# Lecture Notes: Reading an Interface One Side Chain at a Time

The target in these notes is a DUF1033 family protein from an unclassified *Sporosarcina*; the sequence used may be one domain of it. DUF stands for "domain of unknown function".

Target sequence: MYEVVYMKADFEPWWMFEEWREYSVTSKTFTDSQSMQEHLQQLIEEMLPQFDYYEHRKGCFHAFWSDSEKHYCEGCEGDSQIYHGIIVLFNDRPNLS

The binder was a minibinder of 75 residues, and the designs were compared one after another, starting from this sequence.

Starting binder sequence: QSEKELKAQIRSIASFFDLLYEEGAIDKSKSDEEIAASLDAAYEKATGIDPEKSEIFQSALVRLLNHMKKNPAFQ

Predicted structure:
């Protein structure tokens, strides 16, 4: 069972802090890899032109961000960078490649 | 004081740690003490803040290093 999670957080998606699912915005599941990959590619293609920066790691973590999108953090000494992330899971674990 | 504030503080320096990891500044062959000393120095150079006087940095340092060691994304 594959899952493609779109999330919005003040940390990069590859950190996967224990509470990371609290930042999930949408999620979609697939039984086969090909359908999952087609959906993932469509998301990446839609997001690439919307953001200044993109980085992906380990085949399953994708981060999109722009310098202009930040969140004020009261407990910090300034603004935190906002990351739009995609995590691909297989059987509830990162789909590492 | 709260766990929620602590988690937010840890997240606020995570990108700094990630940058150092990507630059190869975190040498896994070194002891935890040597790695921590290198991160202290990098933090002071980047911010001008004495790392020993930053409660945010000190509380986050050990937690982030331990999290990185357990996280496949940082292998």
């Amino acid at each position: 069972m594959y899952e493609v999670v779109y999330m919005k957080a003040d940390f990069e998606p590859w950190w996967m802090f224990e509470e990371w699912r609290e930042y999930s915005v949408t999620s979609k599941t697939f039984t086969d890899s090909q359908s999952m990959q087609e959906h993932l590619q469509q998301l990446i293609e839609e997001m690439l032109p919307q953001f200044d920066y993109y980085e992906h790691r380990k085949g399953c973590f994708h981060a999109f961000w722009s310098d202009s999108e930040k969140h004020y953090c009261e407990g910090c000494e300034g603004d935190s960078q906002i990351y739009h992330g995609i995590i691909v899971l297989f059987n509830d674990r990162p789909n590492l490649s | 004081q709260s766990e929620k504030e602590l988690k937010a503080q840890i997240r606020s320096i995570a990108s700094f740690f990630d940058l150092l990891y990507e630059e190869g500044a975190i040498d896994k062959s070194k002891s935890d003490e040597e790695i921590a000393a290198s991160l202290d120095a990098a933090y002071e150079k980047a911010t001008g803040i004495d790392p020993e006087k930053s409660e945010i940095f000190q509380s986050a340092l050990v937690r982030l290093l331990n999290h990185m060691k357990k996280n496949p994304a940082f292998q």

Structures and outcomes alike were computed, not measured: a structure prediction model's interface score stood in for the effect of each change. Whether any of these designs binds in reality is unknown.

## The site on the target

The site was rich in aromatic residues. Trp14 and Trp15 of the target sat in a helix, Phe11 and Phe17 in loops, and Phe61 in a strand. Charged residues surrounded them: Asp10, Glu12 and Glu19 on the acidic side, Arg57 and Lys58 on the basic side. A binder here had to cover greasy rings and also answer charges of both signs.

The starting design met this surface with three parts. Its helix 1 supplied Arg11, Ala14, Phe17 and Asp18, among others. Its helix 3 supplied Leu64, His67 and Met68. Its C-terminal loop, residues 71 to 75, reached Trp14, Trp15, Lys58, Phe61 and Leu96 of the target.

Each design below was compared with the reference, meaning the best design up to that point.

## Helix 1 and the loop at Lys28

The first design carried the change Phe17Tyr, in the middle of helix 1. It scored above the reference and became the new reference. Phe17 had lain against the target's Trp15, and Tyr17 did the same. The likely reason is that tyrosine kept the aromatic ring while adding a polar hydroxyl that this spot could accept. Nearby, the binder's Asp18 gained a hydrogen bond to Trp15, while Arg11 lost its contact with Asp10, so the gain may not belong to the ring alone.

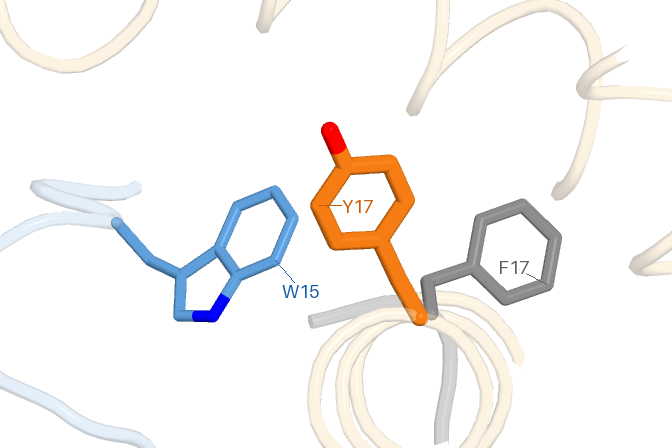
Close-up of Phe17Tyr, with the old side chain in gray, the new one in orange and the target's Trp15 in blue. Here and below, any dashes link polar atoms that lie close in one sampled model; the text follows the consensus of the predictions, so the two can differ.

The next design combined two changes, Ala14Glu in helix 1 and Lys28Arg in the loop that follows it. It came out far behind in the prediction, and the reference stayed. Ala14 had nestled against Trp15 and Phe17 of the target, while Lys28 sat near Lys58, a pairing of like charges. The model gave no trustworthy placement for the new side chains. A larger, charged glutamate would be expected to suit two aromatic rings poorly, whereas arginine merely kept the positive charge at position 28. Still, the changes came together, and the blame cannot be divided between them.

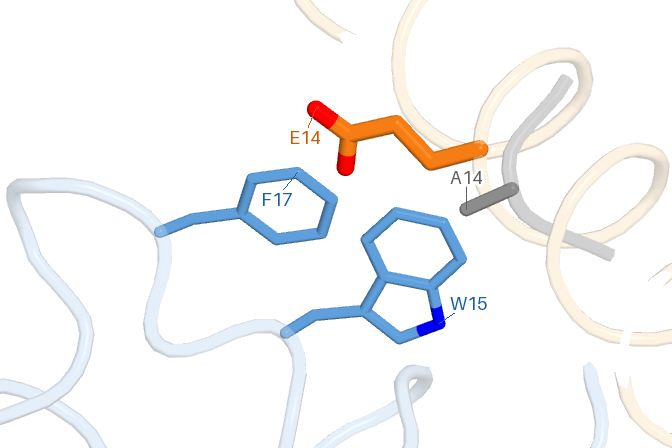
Close-up of Ala14Glu laid onto the earlier design's pose, with the target's Trp15 and Phe17.

Position 18, one residue along from Tyr17, was altered next: Asp18Lys. Computed binding went down sharply, and the change was dropped. Asp18 had formed a salt bridge with the target's Arg57 and a hydrogen bond to Trp15, despite sitting close to the like-charged Glu12. With lysine there, the predicted pose was no longer reliable. A plausible reading is that the swap gave up the bond to Arg57 and set a positive charge near another one.

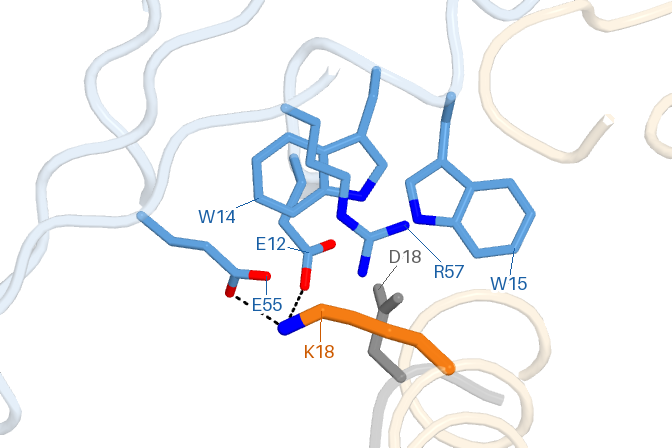
Close-up of Asp18Lys, with the target's Glu12, Trp14, Trp15, Glu55 and Arg57.

The following design changed Tyr21Glu, one helical turn beyond Tyr17. It was predicted to be helpful and became the reference. Tyr21 had rested on the target's Arg57; Glu21 formed a salt bridge with it instead. Opposite charges probably made better use of this arginine than the ring had. Asp18 lost its own salt bridge with Arg57 in the process, so the job of pairing with that residue had passed from position 18 to position 21.

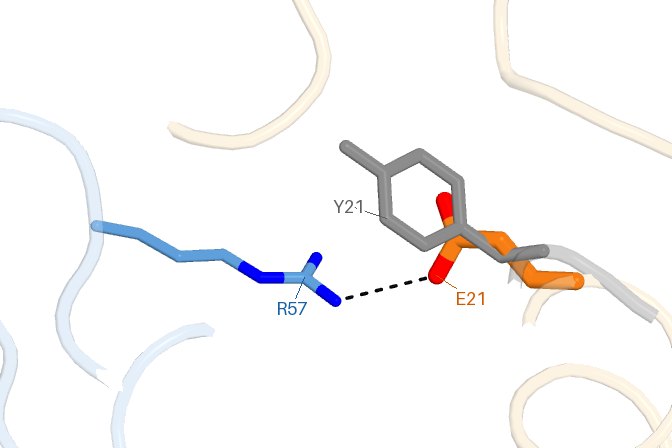
Close-up of Tyr21Glu, with the target's Arg57.

Asp18Lys then appeared again, this time in a binder that carried Glu21. Here it scored above the reference and was kept. Before the change, Asp18 was hydrogen-bonded to Trp15 but sat near Glu12 with the same charge. Lys18 formed a salt bridge with Glu12 and touched Tyr83 of the target. The same substitution had failed badly in the prediction when position 21 was tyrosine. The probable difference is that Glu21 now held Arg57, leaving position 18 free to answer Glu12. The lesson is a general one: the value of a side chain depends on its neighbors.

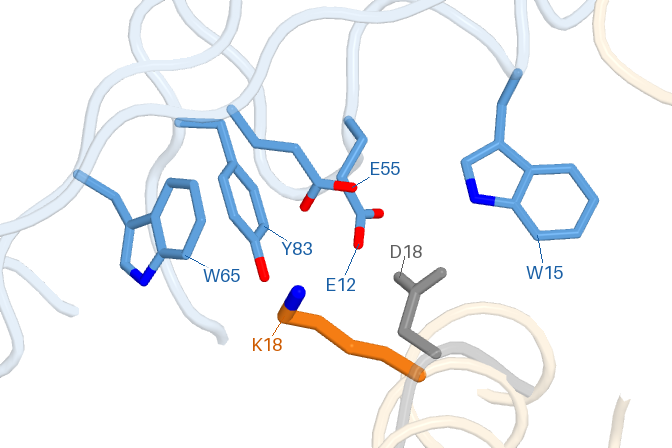
Close-up of Asp18Lys in the binder carrying Glu21, with the target's Glu12, Trp15, Glu55, Trp65 and Tyr83.

Next came Arg11Ser, nearer the start of helix 1. The design fell far below the reference, which was left unchanged. Arg11 had been one of the busiest residues in the interface, with salt bridges to Asp10 and Glu19, a hydrogen bond to Tyr23, and contacts with Phe11 and Phe17, all on the target. Serine is short and uncharged, so it could not form those salt bridges, and the model found no dependable pose. Losing the positive charge in an acidic pocket is the simplest explanation.

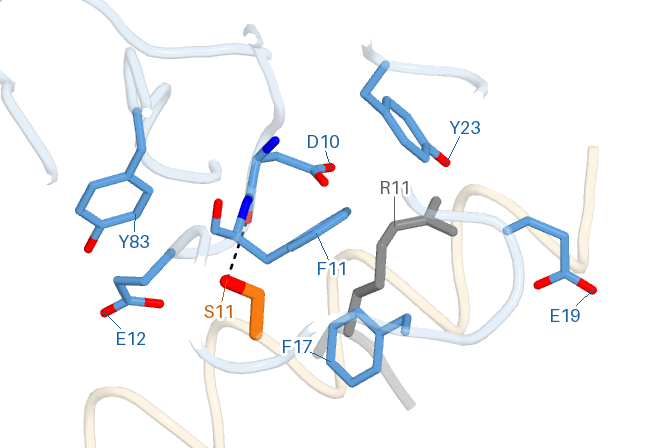
Close-up of Arg11Ser, with the target's Asp10, Phe11, Glu12, Phe17, Glu19, Tyr23 and Tyr83.

One turn earlier in the same helix, the change was Ala8Val. It was predicted to be harmless, level with the reference, and it was not carried forward. Ala8 made only marginal contact with the target's Cys76, and the slightly larger valine lay against Gly75 instead. A small greasy contact at the edge of the site apparently added little.

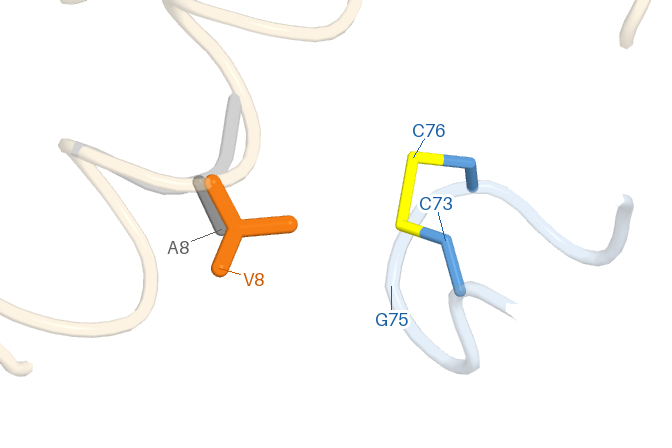
Close-up of Ala8Val, with the target's Cys73, Gly75 and Cys76.

## The C-terminal loop, helix 3 and position 18

In the C-terminal loop, one design carried Ala73Met. It came out far behind the reference, which stayed in place. Ala73 had sat against Trp14 and Phe61 of the target. Met73 touched both of these and also Arg57 and Lys58, so it made more contacts than alanine did. Around it, however, Phe74 came away from Trp14, and the backbone of Gln75 lost its hydrogen bond to Lys58. The larger side chain probably crowded the tail out of a good fit.

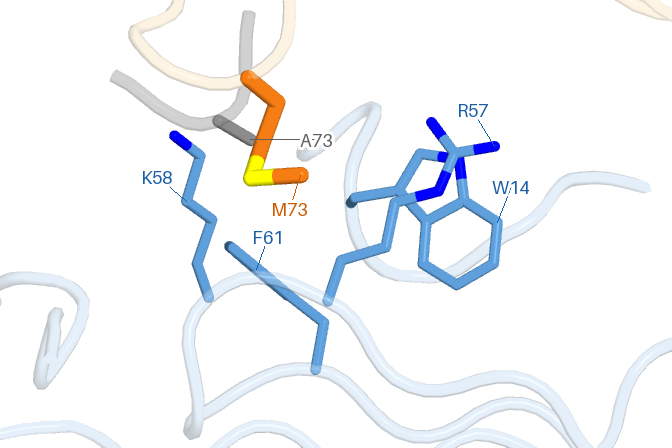
Close-up of Ala73Met, with the target's Trp14, Arg57, Lys58 and Phe61.

The neighboring residue was changed next, Phe74Met. Computed binding dropped by a wide margin, and phenylalanine was retained. Both side chains lay against Trp14 and Trp15 of the target, so the list of partners did not change. What differed was the chemistry: methionine is greasy but has no ring to set against two tryptophans. Asn71 also lost its hydrogen bond to the backbone of Trp14, and Pro72 its contact with Leu96.

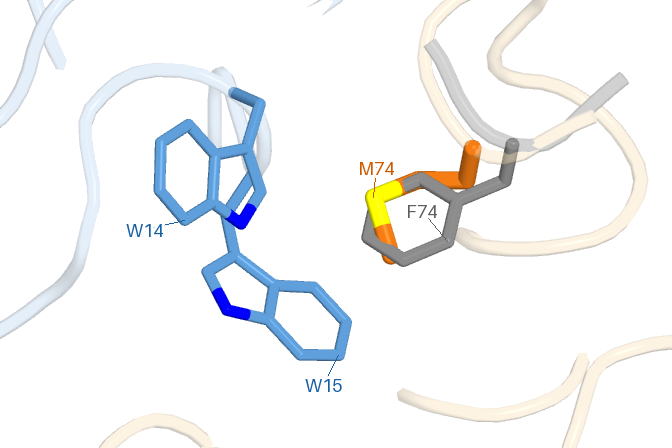
Close-up of Phe74Met, with the target's Trp14 and Trp15.

On helix 3, His67Phe followed. This was predicted to be strongly harmful, and the reference was not replaced. The side chain of His67 had made hydrogen bonds to the backbone of Trp15 and Met16 on the target, and it also rested on Phe17. Phenylalanine keeps an aromatic ring but cannot hydrogen-bond through its side chain, which probably explains much of the fall. No confident new contacts could be read from the model.

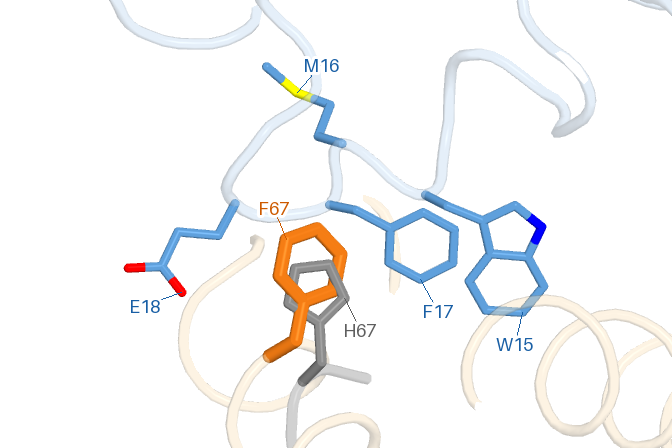
Close-up of His67Phe, with the target's Trp15, Met16, Phe17 and Glu18.

Position 18 of helix 1 came up once more, with Lys18Phe. The design scored below the reference, though not as far below as several others, and lysine stayed. Lys18 had its salt bridge with Glu12 and its contact with Tyr83. Phe18 touched five target residues, Glu12, Trp14, Glu55, Trp65 and Tyr83, but had no charge to offer. The likely cost was the lost salt bridge, with two glutamates now facing a greasy ring. More contacts did not mean a better score.

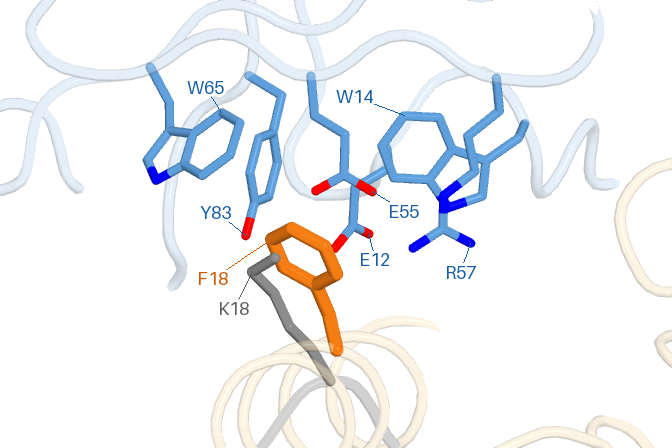
Close-up of Lys18Phe, with the target's Glu12, Trp14, Glu55, Arg57, Trp65 and Tyr83.

Another helix 3 design carried Met68Tyr. It ended far behind in the prediction, and methionine was kept. Met68 had lain snugly on the target's Trp15, whereas Tyr68 hardly met it, and Leu64 let go of Phe17. The bulkier, more rigid ring seems not to have fitted where the slimmer, flexible methionine did.

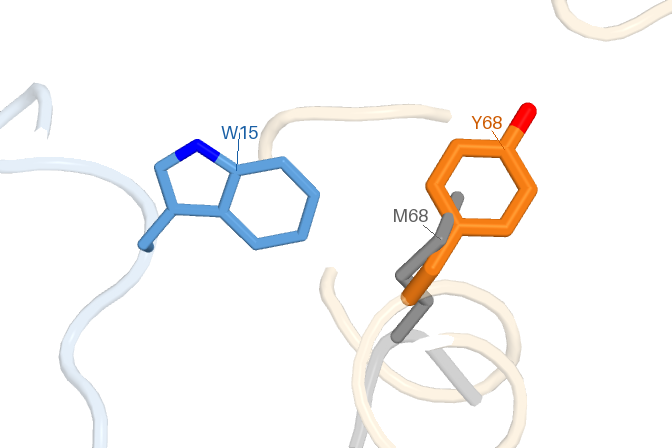
Close-up of Met68Tyr, with the target's Trp15.

One turn back along helix 3, the change was Leu64Ile. Its score was far lower than the reference's, so it went no further. Leucine and isoleucine are equally greasy and the same size, and both touched Trp15 and Phe17. Only the branching differs, which suggests that shape mattered here. Arg11 lost its contact with Phe17, and His67 its hydrogen bond to the backbone of Met16, yet these losses do not fully explain so large a drop.

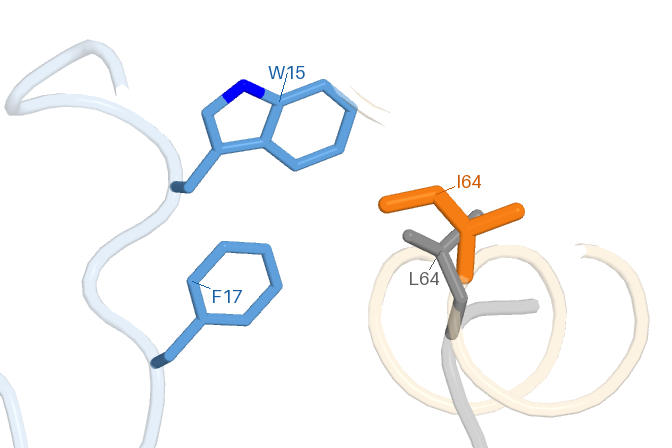
Close-up of Leu64Ile, with the target's Trp15 and Phe17.

Position 74 in the loop was then changed differently, to Phe74Val. The prediction again put the design far below the reference, which kept its phenylalanine. Val74 still met Trp15 but no longer reached Trp14, and its backbone formed a new hydrogen bond to Arg57. Glu21 lost its salt bridge with that same arginine. Valine is smaller than phenylalanine and has no ring, so it probably covered the two tryptophans poorly.

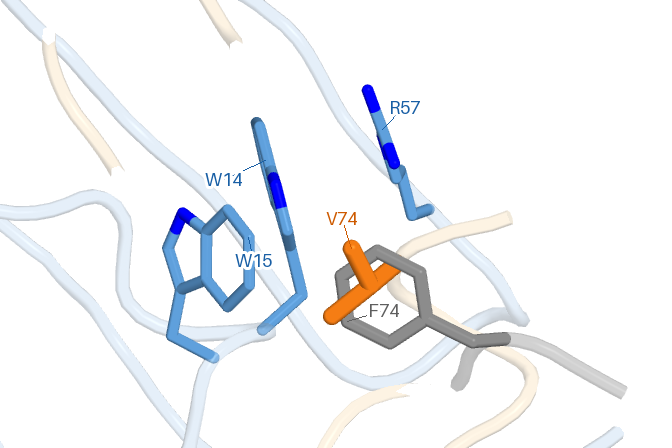
Close-up of Phe74Val, with the target's Trp14, Trp15 and Arg57.

## Helix 1 again

Near the start of helix 1, one design carried Ser12Asp. Computed binding fell heavily, and serine was retained. Ser12 had only grazed the target's Cys76; Asp12 rested on it more fully. The added negative charge gained no partner there, but the contacts do not account for the size of the loss.

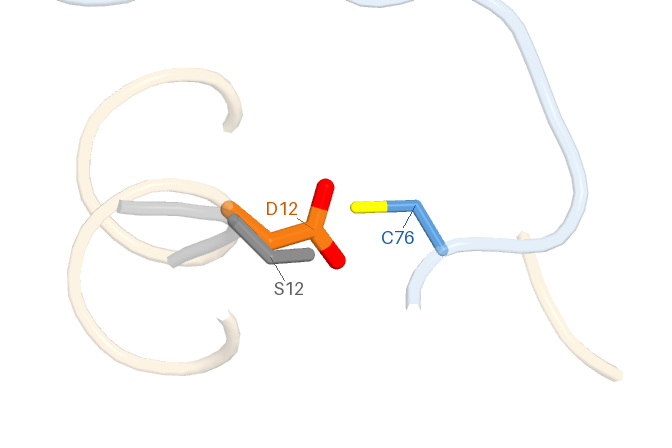
Close-up of Ser12Asp, with the target's Cys76.

A further design carried two changes together, Lys18Glu and Leu19Glu. It came out ahead of the reference and took its place. Lys18 had been paired with Glu12. Glu18 formed a salt bridge with Arg57, alongside the one from Glu21, and hydrogen bonds to Trp14 and Trp15, though it now sat near Glu12 with a like charge. Position 19 had no steady contact with the target before or after. The new bonds at position 18 may have outweighed the repulsion, but no design tested either change alone, so the credit remains shared. Pro72 also lost its contact with Leu96, evidently a loss the design could afford.

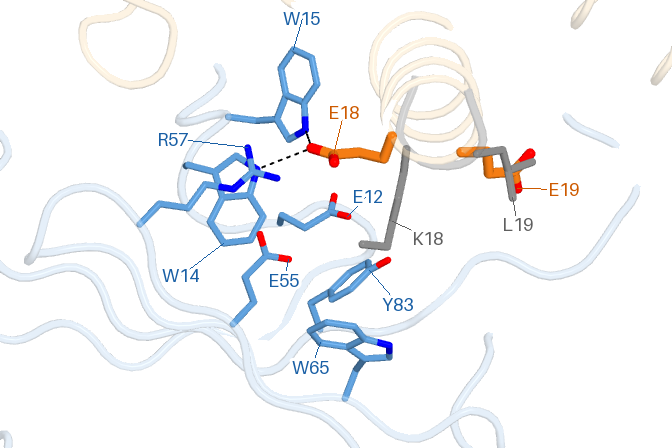
Close-up of Lys18Glu and Leu19Glu, with the target's Glu12, Trp14, Trp15, Glu55, Arg57, Trp65 and Tyr83.

## The finished binder

That last reference was the best design overall, and its score was far above that of the starting design. It differed from the start at four positions, all in helix 1: Phe17Tyr, Asp18Glu, Leu19Glu and Tyr21Glu.

Final binder sequence: QSEKELKAQIRSIASFYEELEEEGAIDKSKSDEEIAASLDAAYEKATGIDPEKSEIFQSALVRLLNHMKKNPAFQ

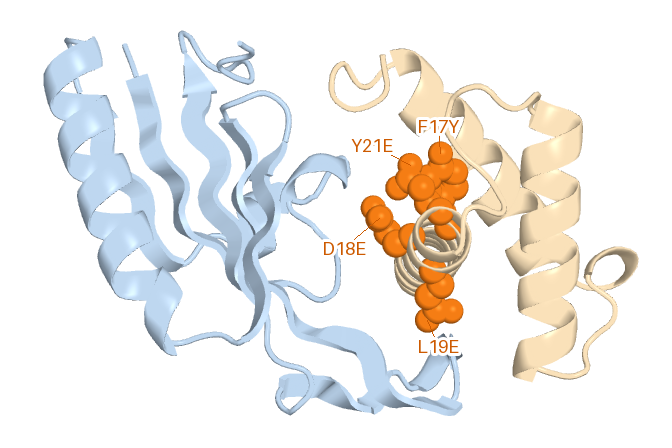
The whole final complex, with the target in pale blue, the binder in pale orange, and the side chains that differ from the start as orange spheres.

## What this target wants from a binder

The predictions favor a binder that covers Trp14, Trp15 and Phe17 of the target closely while matching the charges around them. On helix 3, position 64 favored leucine over isoleucine, and position 68 favored methionine over tyrosine. Position 67 needed a side chain that can hydrogen-bond to the target's backbone, as histidine does and phenylalanine cannot. In the C-terminal loop, position 74 called for phenylalanine, since methionine and valine both scored far lower, and position 73 favored small alanine over methionine.

On helix 1, position 11 favored a long, positively charged arginine facing Asp10 and Glu19. Position 17 favored an aromatic residue, with tyrosine ahead of phenylalanine, and position 21 favored glutamate to pair with Arg57. Position 18 depended on its surroundings. Lysine was predicted to hurt beside Tyr21 and to help beside Glu21, phenylalanine scored lower than lysine, and glutamate did best, though only in company with Glu19.

Some things are best avoided, as far as the model can tell: aspartate at position 12, and extra bulk where the fit is already tight. Glutamate at position 14 is doubtful too, although it was seen only together with Lys28Arg. Position 8 looked forgiving, as alanine and valine scored alike. Finally, counting contacts is a poor guide: Met73 and Phe18 both touched more of the target than the residues they replaced, and both scored lower.